Side-chain replacements in a minibinder against MobC

The target was the plasmid mobilization relaxosome protein MobC from Chitinophaga sp. MD30: MKRQKINRDKHLHVRLTPEEHQKLFKQFTSSSSQKFSEHIRKILLDKPIKMYHRNQSLDDLMTVLILLKDELNAIANNYNQVVKRLHMLNDKSDLAGWLSLNEAGRKALHEKVNEIKEKISQISEKWLQE

The starting design was a 93-residue minibinder: MSPAERREERALTDRVGRQGNPQLRFNIRLLQEILAELRELRRQRREAGRSSEDDEEQIQERIEFVEDLIENQRRKLRRFNEELQEIYDELDQ

The binder laid two long helices along a mostly helical stretch of MobC, from about Leu58 to Glu130. This site mixed hydrophobic residues, including Met62, Leu65, Tyr79, Val83 and Trp127, with charged ones such as Arg106 and Lys117. All structures and changes in binding described here were computed, and none was checked by experiment. Each round altered the template, meaning the best design so far.

The first round tried Q23L and left predicted binding essentially unchanged. Gln23, in the binder's first helix, had rested against the target's Tyr79 and Arg106 and hydrogen-bonded to the arginine. Leucine gave up that bond but kept both neighbours and reached Ile75, so added hydrophobic contact may have offset the loss. The starting design remained the template.

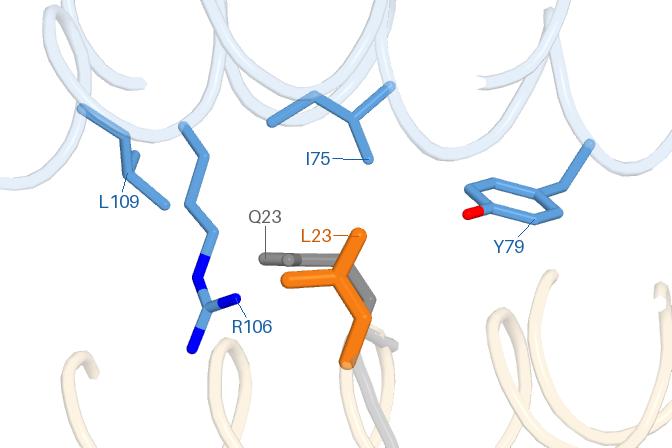
Q23L beside target Ile75, Tyr79 and Arg106, with the old side chain in gray, the new one in orange and target residues in blue. In every panel, a dashed line is a polar contact in that particular model; the discussion ignores those that don't recur across predictions.

With L12F, E37A, L41E and R50K together, predicted affinity fell. Binder Leu41 had sat among the target's Ile120, Ile123, Ser124 and Trp127. Glutamate bonded to Ser124 but lost Ile120 and Trp127, plausibly a poor trade on a greasy surface. Ala37 lost target Lys117 and Lys50 lost target Glu130, while Phe12 widened its contacts. No single replacement could be blamed, and none was kept.

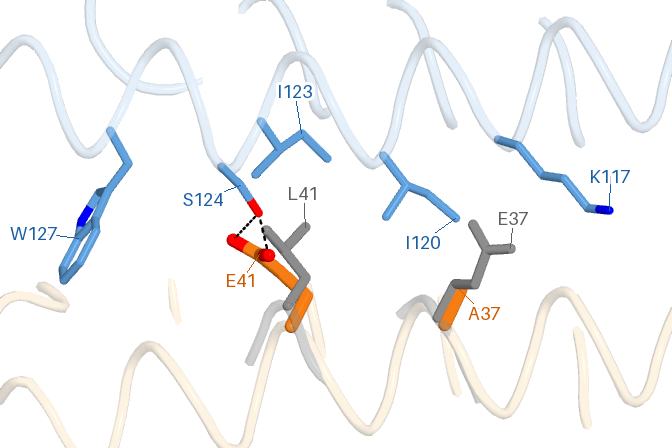
L41E and E37A with target Lys117, Ile120, Ile123, Ser124 and Trp127.

Q19S came next, and predicted binding was improved. In the first helix, Gln19 had lain against the target's Tyr79 and Leu99 without a hydrogen bond. Serine let go of Leu99 but bonded to Tyr79, suggesting that a short polar side chain fitted the tyrosine's hydroxyl-bearing ring better. This design became the template.

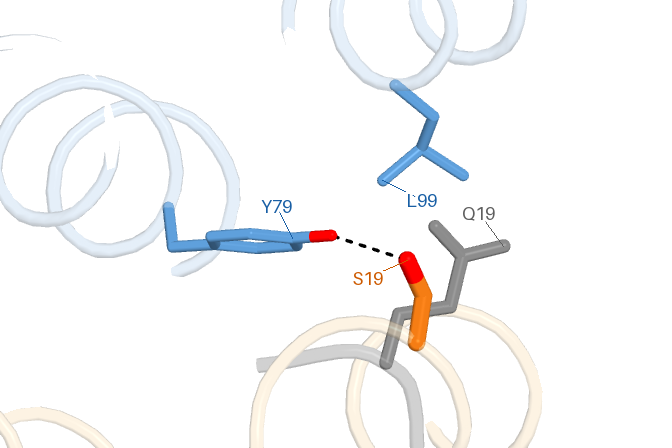
Q19S with target Tyr79 and Leu99.

The combination of E37I, R62N, F80L and E90R was expected to be a stronger binder. In the second helix, Asn62 preserved the arginine's hydrogen bond to the backbone of target Leu58 and its contact with Met62 and Leu65, but lost the salt bridge to Asp59. Leu80 still met the target's Tyr79 and Val83, and Arg90 reached Leu89. Ile37, in the first helix, only grazed target Ile120. These contacts did not clearly explain the gain or single out its source. All four replacements entered the template.

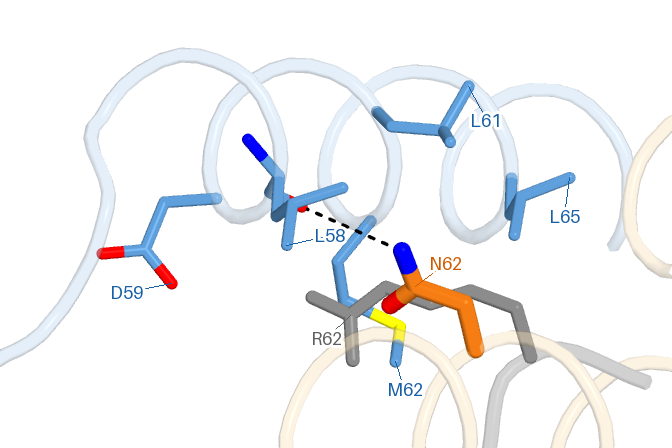
R62N with target Leu58, Asp59, Met62 and Leu65.

E61D was predicted to be harmless. Shortening this second-helix acid broke its salt bridge with target Arg54 and left it just brushing Met62. The bridge apparently contributed little, as is common for charge pairs exposed to water. The template kept Glu61.

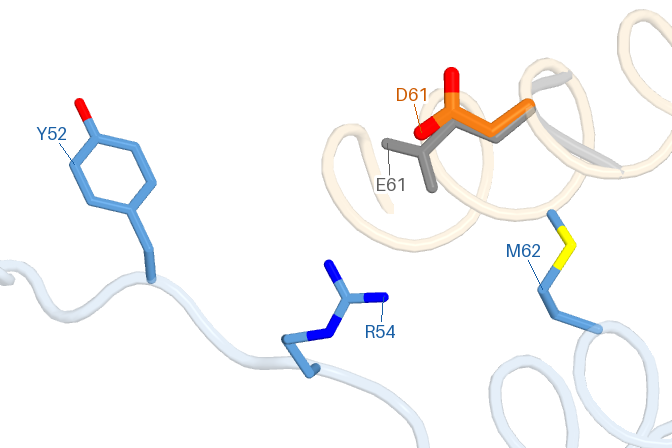
E61D with target Tyr52, Arg54 and Met62.

Predicted affinity was lower after R50Y. From the loop between the binder's helices, Arg50 had hydrogen-bonded to the backbone of Leu128, Gln129 and Glu130 at the end of the target sequence. Tyrosine found no lasting partner. A long, flexible guanidinium-bearing side chain can serve several backbone oxygens at once, which a rigid ring probably could not. Arg50 stayed.

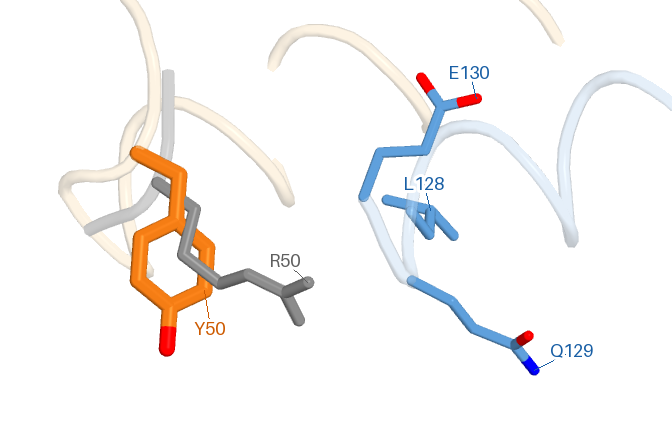
R50Y with target Leu128, Gln129 and Glu130.

A round combining M1L, R15E, D55F and N62L sharply reduced predicted binding. Binder Arg15 had formed a salt bridge with target Glu103 and a hydrogen bond with Ser100. Glutamate lost both and put a negative charge in their vicinity. Leu62 gave up the bond to the target's Leu58 backbone, while Phe55 and Leu1 had the same neighbours as their predecessors. The lost polar contacts were likely causes, though neither replacement was tested alone. The set was discarded.

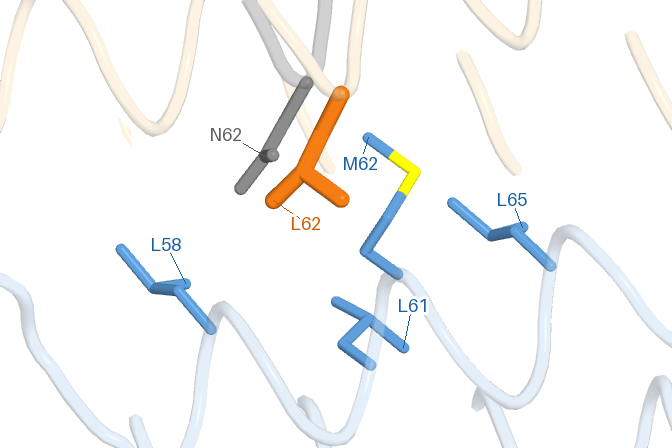
N62L with target Leu58, Leu61, Met62 and Leu65.

D54L was predicted to be harmful. Asp54, early in the binder's second helix, had hydrogen-bonded to the backbone of His53 in a target loop. Leucine leaned on Tyr52, His53 and Arg54 instead. It touched more of the loop but could not accept a hydrogen bond, which seemed to matter more here. The template retained aspartate.

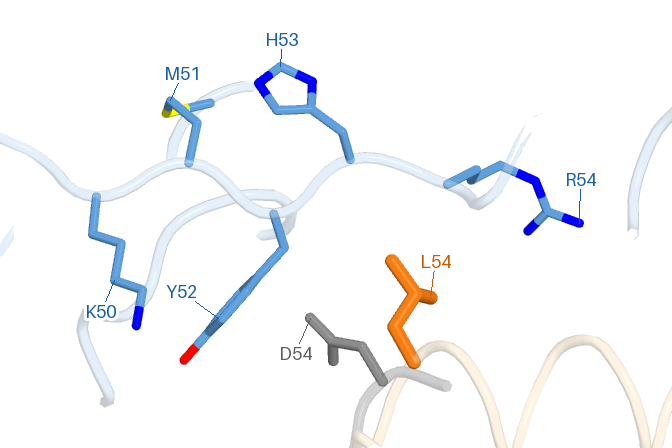
D54L with target Tyr52, His53 and Arg54.

For K76R, predicted affinity held about level. Lys76 in the second helix had bonded to the target's Asn73 and Asn77. Arginine bonded to Asn77 and Asn80 and touched Ala76. This row of asparagines appeared to accept either long hydrogen-bond donor, and lysine was left in place.

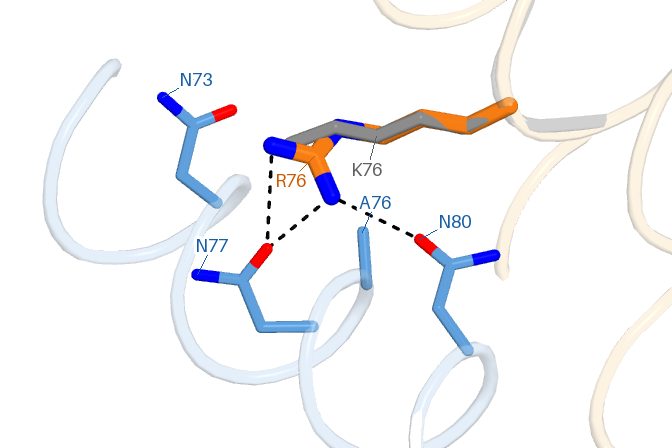
K76R with target Asn73, Ala76, Asn77 and Asn80.

Q23R, R45Q, E83T and L84W together gave a design expected to be a much weaker binder. Arg23 bonded to the target's Asn102 and Gly105 backbone, but lost Tyr79 and the bond to Arg106, whose charge it shared. Gln45 dropped the arginine's bonds to the backbone of target Trp127 and Glu130. Thr83 kept the same neighbours, and bulky Trp84 added contact with target Tyr79 and Leu86. The new contacts evidently did not compensate for the combined disturbance, and the template stood.

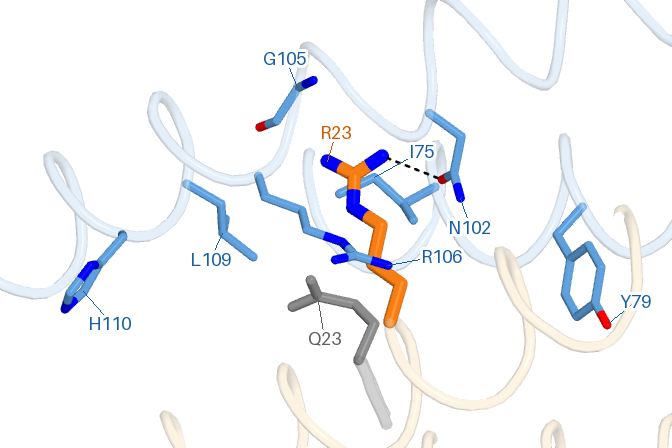
Q23R with target Tyr79, Asn102, Gly105 and Arg106.

Predicted affinity fell steeply with S19H, Q23E, D55K and F65L. His19 lost serine's side-chain bond to target Tyr79, though its backbone made one. Glu23 lost target Ile75 and Arg106, despite a charge that might have attracted the arginine. Lys55 traded target Leu58 for a salt bridge with Glu130. Leu65 covered less than phenylalanine had, losing target Ile66 and Lys69. The cost could have been spread across these positions, and none of the replacements was adopted.

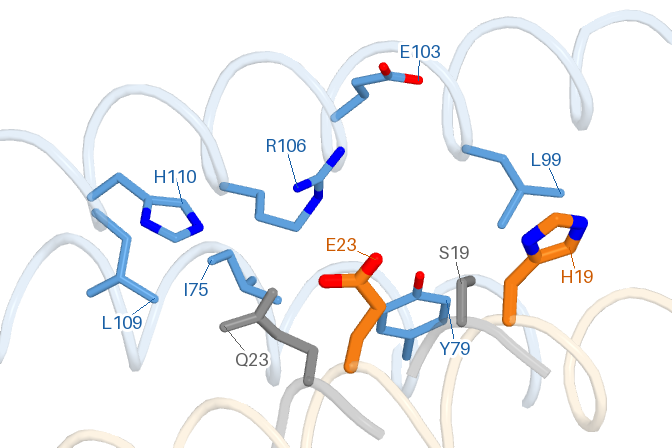
Q23E and S19H with target Ile75, Tyr79, Glu103 and Arg106.

The set S19Q, F26Y, Q58E and N62L was predicted to be very harmful. Restoring Gln19 removed the bond to target Tyr79, and Tyr26 shifted from target His110 and Val113 to Arg106. Binder Gln58 had bonded to the target's Asp59 and Asn55 backbone, whereas glutamate lost both bonds and faced Asp59 with a like charge. Leu62 again lacked its backbone bond. Both designs carrying N62L had fared poorly, but always with other replacements present. The template was unaltered.

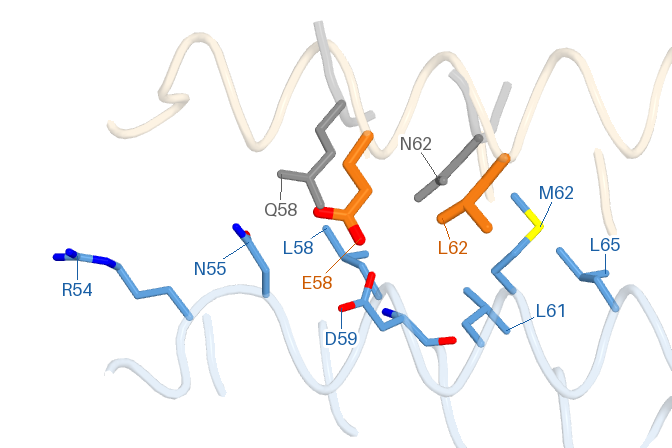
Q58E and N62L with target Asn55, Leu58, Asp59, Met62 and Leu65.

Q23T, R50K, K76F and E83G jointly lowered predicted affinity. Thr23 kept the bond to target Arg106 but lost Ile75, and Lys50 held the backbone of target Leu128 and Glu130 but not Gln129. Phe76 lay against the target's Asn77 and Asn80 with no way to hydrogen-bond through its ring. Gly83 lost target Val83 and may also have destabilized the binder's helix. Their separate effects were unresolved, and all were dropped.

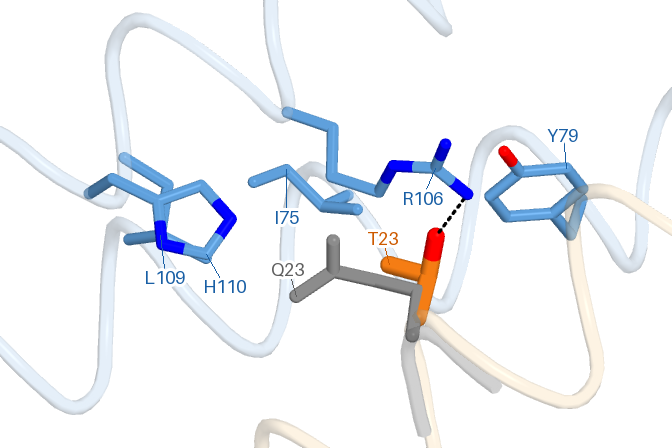
Q23T with target Ile75, Tyr79 and Arg106.

With D54I alone, predicted binding was greatly reduced. Isoleucine touched the target's Tyr52 and Arg54 but, like leucine, forfeited the bond to the His53 backbone. Farther away, binder Gln23 lost its bond to target Arg106. Branching close to the backbone may have made isoleucine the more awkward fit, although the contacts did not establish that. Asp54 was retained.

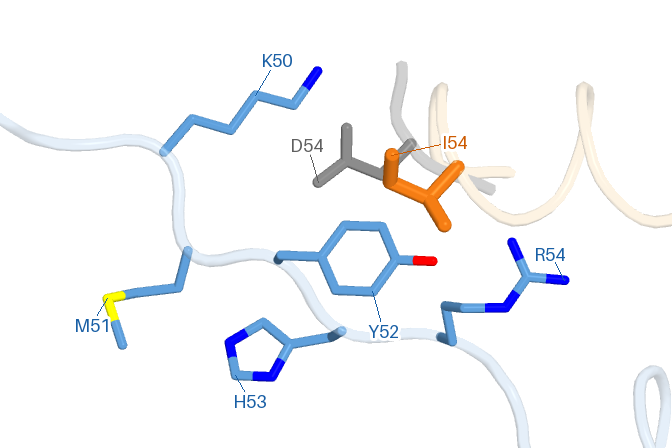
D54I with target Tyr52, His53 and Arg54.

L12I left predicted affinity much the same. Leu12, in the first helix, had touched the target's Leu86 and Ala96, and isoleucine kept only Leu86. This hydrophobic patch seemed to tolerate a change of shape at equal size. Leucine stayed in the template.

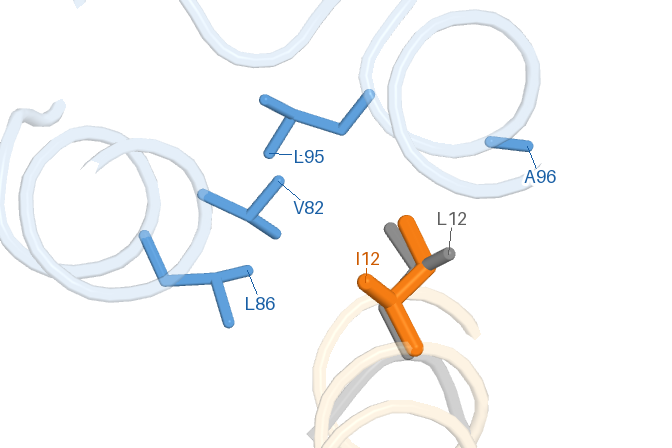
L12I with target Leu86 and Ala96.

E83R was expected to be a weaker binder. Glu83, in the second helix, had lain against the target's Val83 and His87. Arginine gained a hydrogen bond to target Asn80 but left His87 and approached the positively charged Lys84. Repulsion may have outweighed the new bond, and the replacement was not kept.

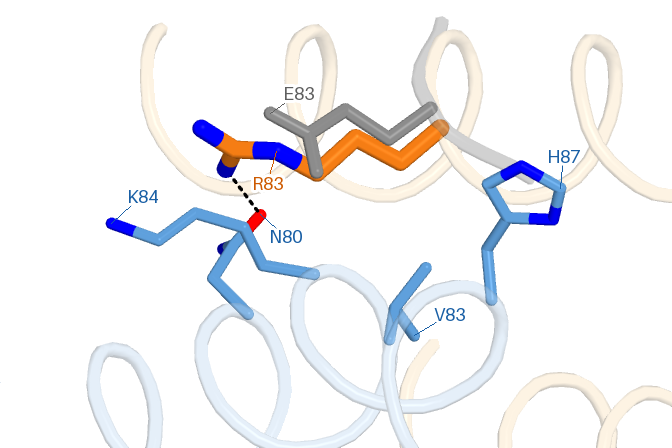
E83R with target Asn80, Val83, Lys84 and His87.

The best design overall was the template from the fourth round, carrying Q19S, E37I, R62N, F80L and E90R. Its interface was confidently modelled, and its predicted affinity was higher than that of the starting design: MSPAERREERALTDRVGRSGNPQLRFNIRLLQEILAILRELRRQRREAGRSSEDDEEQIQENIEFVEDLIENQRRKLRRLNEELQEIYDRLDQ

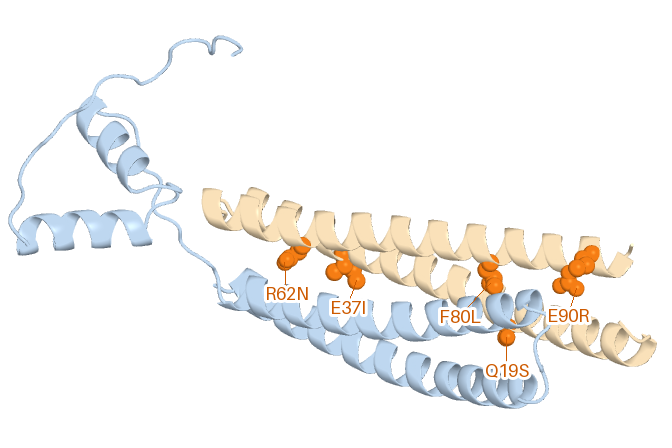
The whole final complex, with the target in pale blue, the binder in pale orange and side chains that differ from the start as orange spheres.

Taken together, the predictions favored hydrophobic contact along the target's helices, secured by well-placed hydrogen bonds. Single replacements gave the clearest evidence, supporting a small hydroxyl side chain at binder position 19 for target Tyr79, arginine at 50 for the target's terminal backbone, and aspartate at 54 for the His53 backbone. Grouped replacements suggested, less firmly, keeping binder Arg15 opposite Glu103, Arg45 near the target's end, neutral Gln58 beside Asp59 and polar Asn62 at the Leu58 backbone. They also pointed to Leu41 and Phe65 as cover for the hydrophobic patches around target Trp127 and Met62.

The predictions left some freedom in the binder: leucine or isoleucine at 12, glutamine or leucine at 23, either acid at 61 and lysine or arginine at 76. They disfavored tyrosine at 50, aliphatic side chains at 54 and arginine at 83 near target Lys84. Within groups, placing like charges near the target's Asp59, Glu103 or Arg106 also accompanied lower predicted affinity.